The target is RNA 2',3'-cyclic 3'-phosphodiesterase from Alcaligenes.

Target sequence: MTIPLPILDLKHSGAEHVFRAFIGWWPDAQTRAWLAEQALHAHAIYGGRMMQPDHFHLTLAFLDGSRVSDLQTLATQMAQWTVPQIKLDLTIRDVFEKPRVVWAGPDESQTQALAALQQWHDEIWAKLSALGWTQPPRRFRPHVSLLRHARIAADQSHCHALPTQAFVGAGAGLIVSVPAELRSQYHLAALMKPERTGT

Starting nanobody, numbered sequentially along the chain: DVQLVESGGGLVQAGGSLRLSCAASGFTISDYSMYWGRQAPGKGREWVSGILRKRNDTAYASSVKGRFTISRDNAKNTLYLQMNNLKPEDTALYYCARDYTELDEKEYWGQGTQVTVSS

Structure prediction before any mutation:
Amino acid sequence: MTIPLPILDLKHSGAEHVFRAFIGWWPDAQTRAWLAEQALHAHAIYGGRMMQPDHFHLTLAFLDGSRVSDLQTLATQMAQWTVPQIKLDLTIRDVFEKPRVVWAGPDESQTQALAALQQWHDEIWAKLSALGWTQPPRRFRPHVSLLRHARIAADQSHCHALPTQAFVGAGAGLIVSVPAELRSQYHLAALMKPERTGT
Amino acid sequence: DVQLVESGGGLVQAGGSLRLSCAASGFTISDYSMYWGRQAPGKGREWVSGILRKRNDTAYASSVKGRFTISRDNAKNTLYLQMNNLKPEDTALYYCARDYTELDEKEYWGQGTQVTVSS
């Protein structure tokens, strides 16, 4: 279980401090290298800002700004959560036009993987809601962002088939976004239990 | 289009009170993290108070805690800042903001409302 992010111990932050936070599922080193190659190809087409390879992830829940004391409580609970077994292939590159994001993800034919991801997303939000977070009224759209601030031509299809690449997960957990001069840096604040391997 | 329009600023004596309003349009404020910031002349932007996604908890900068109260009225789509026991160092342009979302790393903010506290 290799973690590409620096660790942040929440005990060393003031309890009233607010971090932007999310729960993410991140790829292994080989999958990150493949994603970086796709980001480079997409950047030649769309411009924008390439995601740092260590920041590639699939977001399960975005927590917005959250108080450190609340994130500490969540981190304690999350230590008992288990990453499910989900077979996900990255097969398309597409866009979210309005937020100007270019992403890689599963095509719609992966109904079992999409259903499993939706179930995991819903289970996470049930636990977050029990802890007091309010789920935003936006649908879950599983993806891995490649570019932000991309130049995307309006009113045309941008969906492009990719060579199939398994998304090999390397962990899931609580990530906080720490401000820095040029851009925020991701830090790992808590880790879920790794998926159980089969018999 | 996302728009935020602040009002309620003005000139007030030290120890006085003001209530700021921020009318939002183009989105529903209860769906987002919202905050007040301020900018004094020649200084950078300072976060003042926010409403968080968790149970609509409120958070405050240490310089205003106990004196300022953030709230919102979802029916009016309006964010408020009640400012009590005002001090000259509270003098600033106050603005409201909608925080980042997962896909949109842009903060939306208004033009602000001036608060001037005389000694």
């Amino acid at each position: 279980m290799t973690i590409p992010l620096p660790i942040l111990d929440l005990k060393h932050s003031g309890a009233e401090h607010v971090f932007r936070a999310f729960i993410g599922w991140w790829p292994d080193a080989q999958t990150r290298a493949w994603l970086a190659e796709q980001a480079l190809h997409a950047h030649a087409i769309y411009g924008g800002r390439m995601m740092q390879p260590d920041h590639f992830h699939l977001t399960l829940a975005f927590l917005d700004g959250s108080r450190v004391s609340d994130l500490q409580t969540l981190a304690t609970q999350m230590a008992q959560w288990t990453v499910p077994q989900i077979k996900l292939d990255l097969t398309i590159r597409d866009v979210f036009e309005k937020p100007r994001v270019v992403w890689a993800g599963p095509d719609e034919s992966q109904t079992q993987a999409l259903a499993a991801l939706q179930q995991w997303h819903d289970e996470i939000w049930a636990k977050l809601s029990a802890l007091g977070w309010t789920q935003p009224p936006r649908r879950f759209r599983p993806h891995v962002s490649l570019l932000r601030h991309a130049r995307i031509a309006a009113d045309q299809s941008h969906c492009h088939a990719l060579p199939t690449q398994a998304f090999v997960g390397a962990g899931a957990g609580l990530i906080v976004s720490v401000p820095a001069e040029l851009r925020s840096q991701y830090h790992l604040a808590a880790l879920m239990k790794p998926e159980r391997t089969g018999t | 289009d996302v728009q935020l329009v602040e009002s309620g600023g003005g000139l007030v004596q030290a120890g006085g009170s003001l209530r700021l309003s921020c009318a939002a349009s183009g989105f529903t404020i209860s769906d987002y993290s919202m905050y007040w910031g301020r900018q004094a002349p020649g200084k950078g932007r300072e976060w003042v108070s926010g409403i968080l996604r968790k149970r609509n908890d409120t958070a405050y900068a240490s310089s205003v805690k106990g004196r300022f109260t953030i709230s919102r009225d979802n029916a009016k789509n309006t964010l408020y800042l009640q400012m009590n026991n005002l001090k000259p160092e509270d003098t600033a342009l106050y603005y409201c903001a909608r925080d980042y979302t997962e896909l949109d790393e842009k903060e939306y903010w208004g033009q602000g409302t001036q608060v001037t506290v005389s000694s």

All structures and binding effects described here are computed predictions, not laboratory measurements.

The first candidate is Ala59Asp in CDR2, where the alanine only grazes target Val18 and Arg67. Binding-wise, the variant is predicted to be severely impaired. It cannot be placed reliably on the target, so its contacts offer no explanation, though a carboxylate may be poorly tolerated beside the nonpolar Val18. The starting sequence remains the working design.

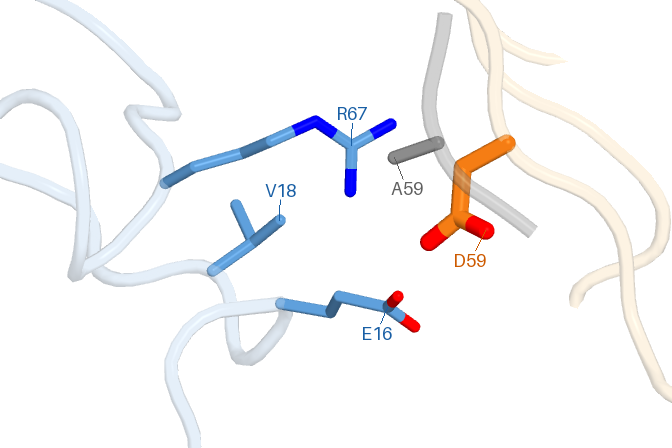
Ala59Asp near target Glu16, Val18 and Arg67, with the old side chain gray, the new one orange and target residues blue. The close-ups each come from a single predicted structure, whose polar contacts are dashed; some don't hold up in repeat predictions, and the text doesn't count them.

Asp31Ser replaces a CDR1 aspartate that rests against target Pro137. Once it is made, the predicted interaction is badly undermined. The modelled complex is too uncertain to show why the smaller, neutral side chain costs so much. Asp31 stays.

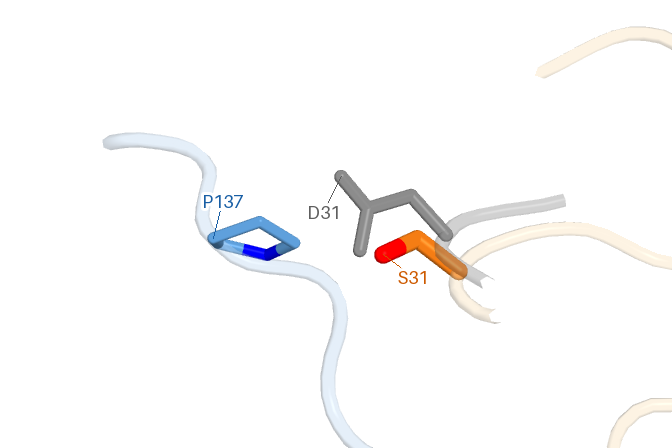
Asp31Ser beside target Pro137.

Thr58Ala trims a CDR2 residue whose backbone hydrogen-bonds to target Arg67. By the model's reckoning, this candidate is a stronger binder than the working design. Alanine keeps that bond, and the backbone of binder Asp31 gains one to target Arg138. The threonine side chain seems dispensable, and a smaller one may let the loops settle more favorably. Ala58 joins the working design.

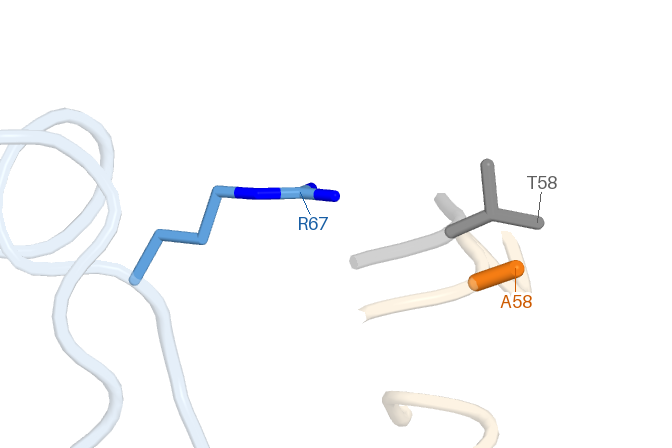
Thr58Ala beside target Arg67.

Ala58Lys puts a long, positive side chain at the same position, where alanine holds the backbone bond to target Arg67. The model returns impaired binding. The bond survives, so the likely cost lies in the side chain, whose charge may be repelled by the arginine. Ala58 is kept.

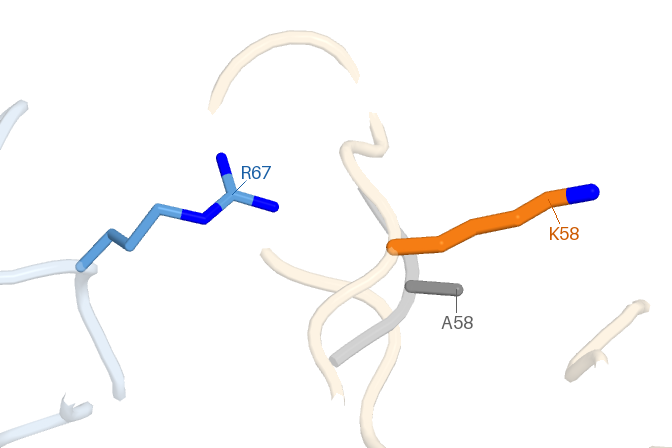
Ala58Lys beside target Arg67.

Thr101Ile changes a CDR3 threonine that lies against target Arg138. Carrying it, the nanobody is expected to bind much like the working design. Isoleucine leans on target Phe62 instead, and binder Tyr32, Trp47 and Arg53 gain contact with target Arg138, Val18 and Trp133, respectively. However, binder Tyr100 loses its packing with target Arg20, as does binder Glu102 with target Thr59. The gains and losses appear to cancel, and Thr101 stays.

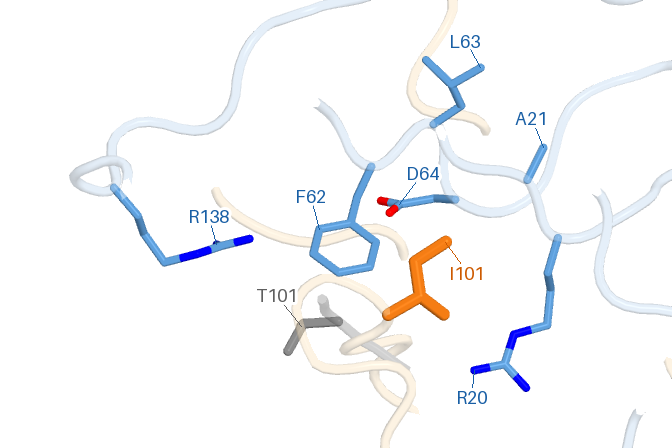
Thr101Ile among target residues including Arg20, Phe62 and Arg138.

Tyr32Val removes a CDR1 ring that only brushes target Arg138 in the working design. In binding terms, the variant is predicted to be greatly impaired. Valine makes no lasting target contact, and two backbone hydrogen bonds disappear: binder Asp31 to target Arg138, and binder Arg53 to target Thr134. The ring may therefore brace the surrounding loops despite touching little of the target. Tyr32 is retained.

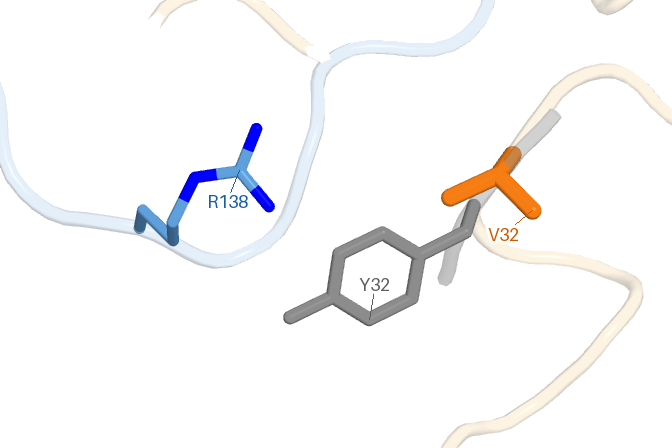
Tyr32Val near target Arg138.

Arg53Tyr replaces a CDR2 arginine that lies against target Asp64 and Thr134, forming a salt bridge with the former and backbone-mediated hydrogen bonds with the latter. With this replacement, the modelled interaction is severely undermined. No trustworthy binding arrangement emerges. A rigid, neutral ring cannot form the salt bridge and may also fit poorly where the flexible arginine sits. Arg53 stays.

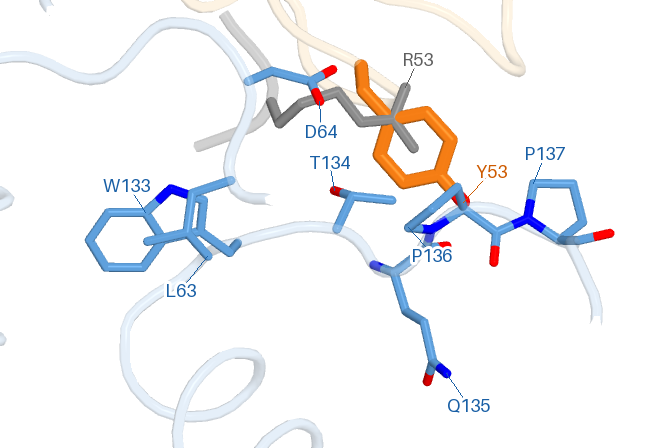
Arg53Tyr, laid onto the earlier design's pose, near target Asp64, Trp133 and Thr134.

Glu105Trp exchanges a CDR3 glutamate that forms salt bridges with target Arg49 and Arg148 and lies along the latter. The model rates this candidate a stronger binder than the working design. Tryptophan gives up both bridges but stays against Arg148, where its broad ring could suit the flat, positive guanidinium group. Binder Glu102 gains a salt bridge to target Arg138, binder Leu103 trades target Pro99 for Arg141, and binder Ser33 loses its hydrogen bond to target Asp64. The benefit may come from the ring, the adjusted CDR3 contacts, or both. Trp105 is carried forward.

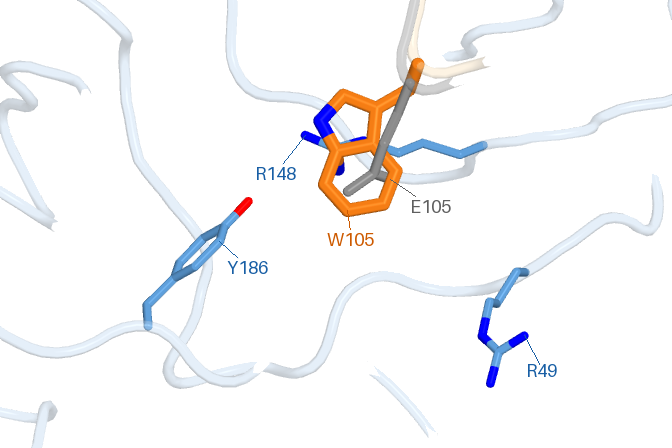
Glu105Trp with target Arg49, Arg148 and Tyr186.

Lys54Arg alters a CDR2 lysine that nestles against target Asp70, Gly132 and Trp133, with a salt bridge to Asp70 and a hydrogen bond to the backbone of target Leu131. The prediction is improved binding. Arginine keeps all these contacts, and binder Glu102 gains a backbone hydrogen bond to target His143. The wider guanidinium may engage the carboxylate and the backbone together with better geometry. Arg54 enters the working design.

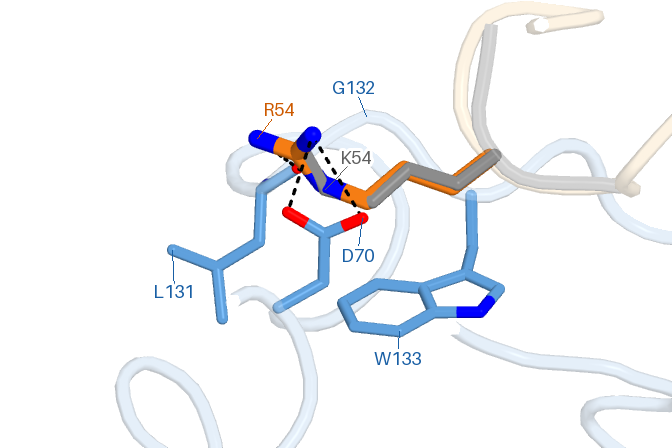
Lys54Arg with target Asp70, Leu131, Gly132 and Trp133.

Glu102Asp shortens a CDR3 residue that touches target Thr59 and Phe62, pairs with the charge of target Arg138 and bonds through its backbone to target His143. Carrying it, the nanobody is predicted to bind worse than the working design. Aspartate keeps the packing but loses both polar links, which suggests that reach matters as well as charge. Glu102 stays.

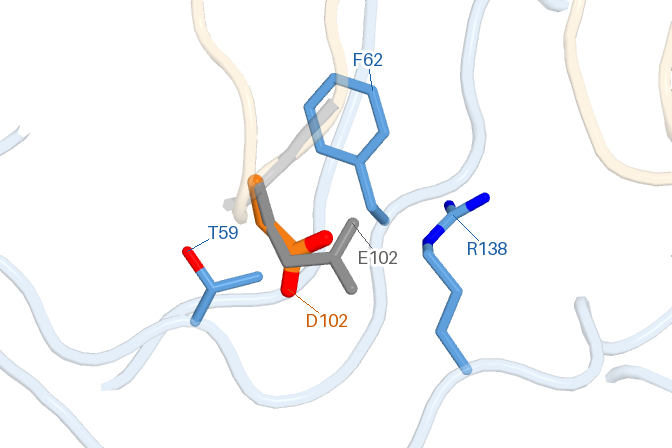
Glu102Asp with target Thr59, Phe62 and Arg138.

Tyr100Trp enlarges a CDR3 ring seated against target Arg20 and Phe62. Binding-wise, the candidate is computed to be impaired. Tryptophan touches the same residues, and binder Ser33 regains its hydrogen bond to target Asp64. However, binder Arg53 loses its salt bridge to that aspartate, and binder Glu102 its bond to target His143. The extra bulk may displace these neighbors, and Tyr100 is kept.

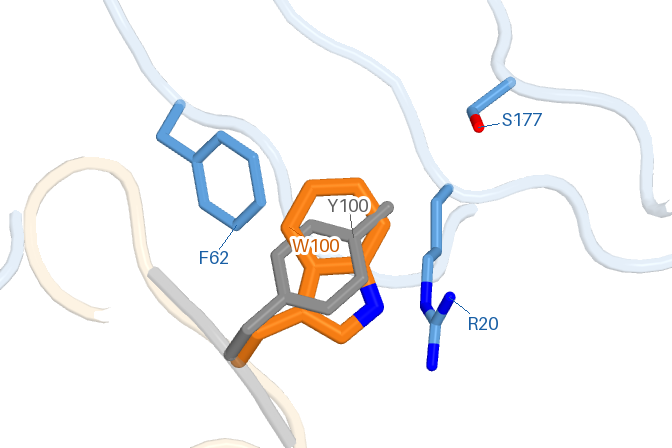
Tyr100Trp with target Arg20, Phe62 and Ser177.

Asn56Lys changes a CDR2 asparagine with no persistent target contact. Once it is made, the predicted interaction is sharply weakened. Lysine only skims target Thr134. Binder Ser33 bonds to target Asp64 and binder Leu103 meets target Pro99, but binder Asp31, Thr101 and Glu102 all lose interactions with target Arg138. Asparagine may support the CDR2 turn, or another positive charge after the binder's run of arginines may shift the docking. Asn56 stays.

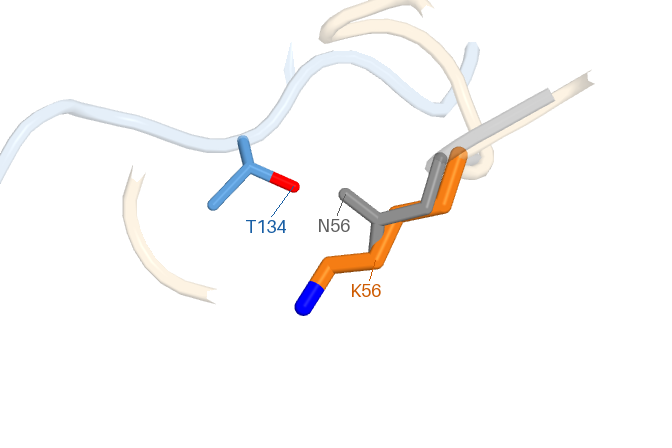
Asn56Lys near target Thr134.

Arg55Gly strips the side chain from a CDR2 residue that rests on target Gly132 and bonds to it backbone to backbone. By the model's reckoning, the variant is a far weaker binder than the working design. That bond persists, but the packing goes, along with the bond from binder Glu102 to target His143. Lost contact surface or added flexibility could be responsible. Arg55 is retained.

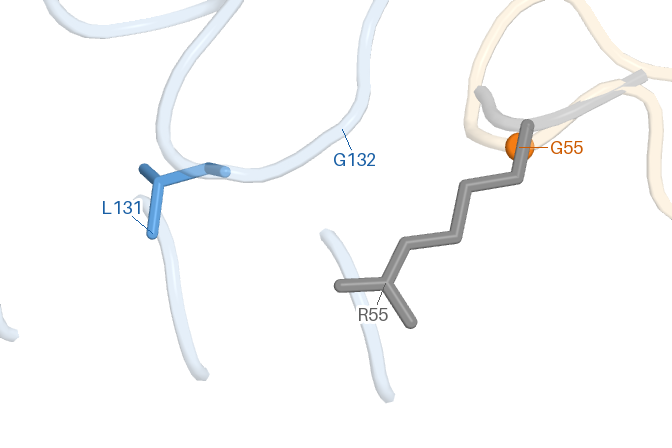
Arg55Gly beside target Leu131 and Gly132.

Arg53Val replaces the arginine that now forms a salt bridge with target Asp64, lies against target Trp133 and pairs backbones with target Thr134. The model reports impaired binding. Valine touches Asp64 without a charge pair and has a backbone hydrogen bond to Thr134. Binder Leu52 gains contact with target Gly65, and binder Arg54 with target Leu63 and Asp64, while binder Asp31 loses target Pro137 and Arg138 and binder Ser33 loses Asp64. Both neutral replacements point to a need for the positive charge, with the smaller valine perhaps easier to accommodate than tyrosine. Arg53 stays.

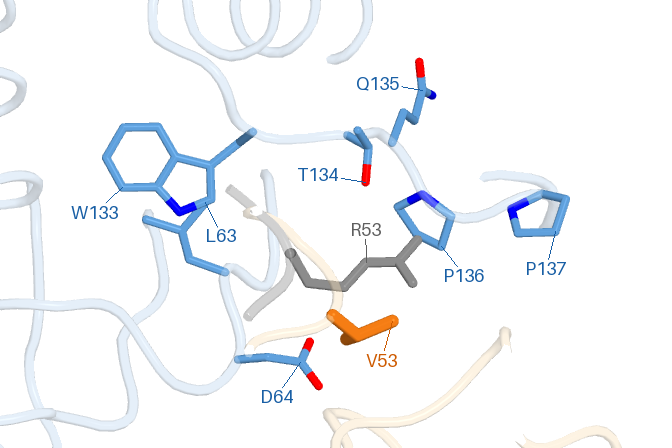
Arg53Val among target residues including Leu63, Asp64, Trp133 and Thr134.

Leu103Val shortens a CDR3 side chain in contact with target Phe96 and Arg141. With it, the nanobody is expected to bind about as well as the working design. Valine keeps only Phe96, suggesting that this hydrophobic contact is the more important one. With no clear gain, Leu103 remains.

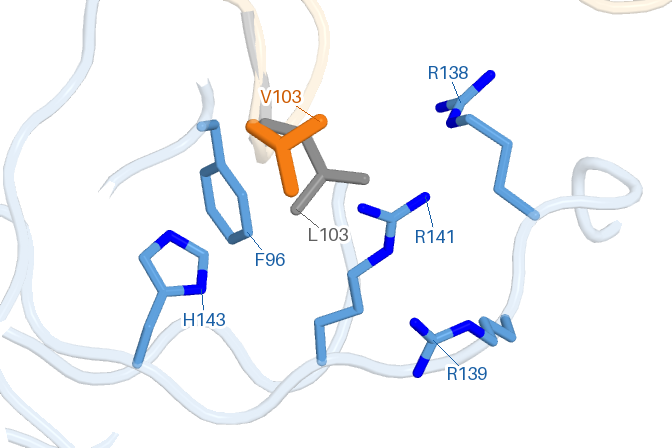
Leu103Val among target residues including Phe96, Arg141 and His143.

Arg55Ser puts a small polar residue in place of the arginine that lies on target Gly132 and shares a backbone bond with it. Predicted binding is severely impaired. As with glycine, that bond holds while the packing and the link from binder Glu102 to target His143 vanish. Since serine lacks glycine's unusual flexibility, loss of the arginine side chain is the likelier common cause. Arg55 is kept.

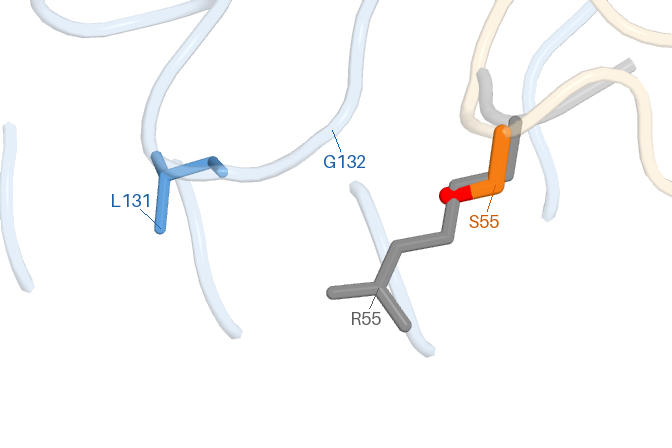
Arg55Ser beside target Leu131 and Gly132.

Asp99Ser replaces a CDR3 aspartate that forms a salt bridge with target Arg20. After this replacement, the modelled interaction is about as strong as in the working design. Serine makes only glancing contact with target Arg20 and Asp64, and the latter gains a hydrogen bond from binder Ser33 while losing its salt bridge with binder Arg53. The contacts do not readily explain why so little changes. Asp99 stays.

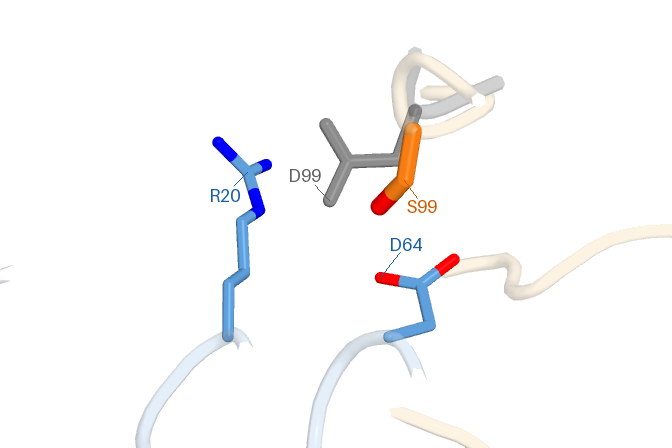
Asp99Ser with target Arg20 and Asp64.

The best design overall combines Lys54Arg, Thr58Ala and Glu105Trp. It is predicted to bind far better than the starting nanobody, and its interface is modelled with confidence.

Final sequence: DVQLVESGGGLVQAGGSLRLSCAASGFTISDYSMYWGRQAPGKGREWVSGILRRRNDAAYASSVKGRFTISRDNAKNTLYLQMNNLKPEDTALYYCARDYTELDWKEYWGQGTQVTVSS

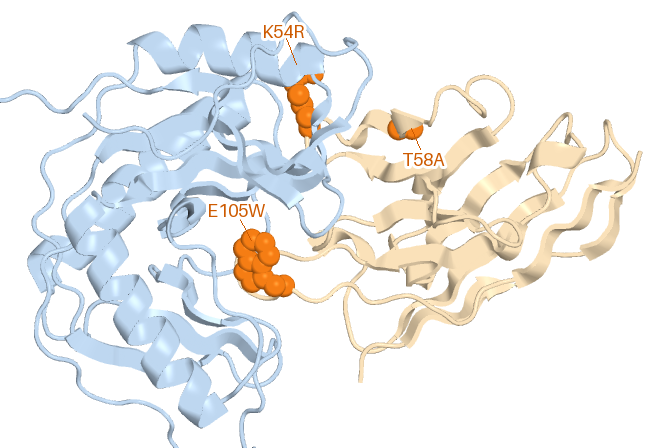
The whole final complex, with the target pale blue, the binder pale orange and the side chains from Lys54Arg, Thr58Ala and Glu105Trp as orange spheres.

Against this target, the predictions favor an interface carried by CDR2 and CDR3. In CDR2 they favor long, positive side chains: binder Arg53 at target Asp64, binder Arg54 at target Asp70 and binder Arg55 against target Gly132, supported by hydrogen bonds to the target backbone at Leu131, Gly132 and Thr134. Near target Arg67, small neutral alanines fare best among the residues tried at binder positions 58 and 59.

In CDR3 they favor tyrosine at 100 against target Arg20 and Phe62, a glutamate at 102 long enough to reach target Arg138, an aliphatic residue at 103 on target Phe96, and tryptophan at 105 against target Arg148 and Tyr186. Not every salt bridge is needed, since binder position 105 does better without its bridges and position 99 tolerates serine. Binder position 101 also accepts isoleucine.

The predictions argue against adding lysine at binder position 58 or aspartate at 59, neutralizing 53, shrinking 55, enlarging 100 or shortening 102. They also favor keeping binder Asp31, Tyr32 and Asn56, where the replacements tried cost far more than the modest or absent target contacts would suggest.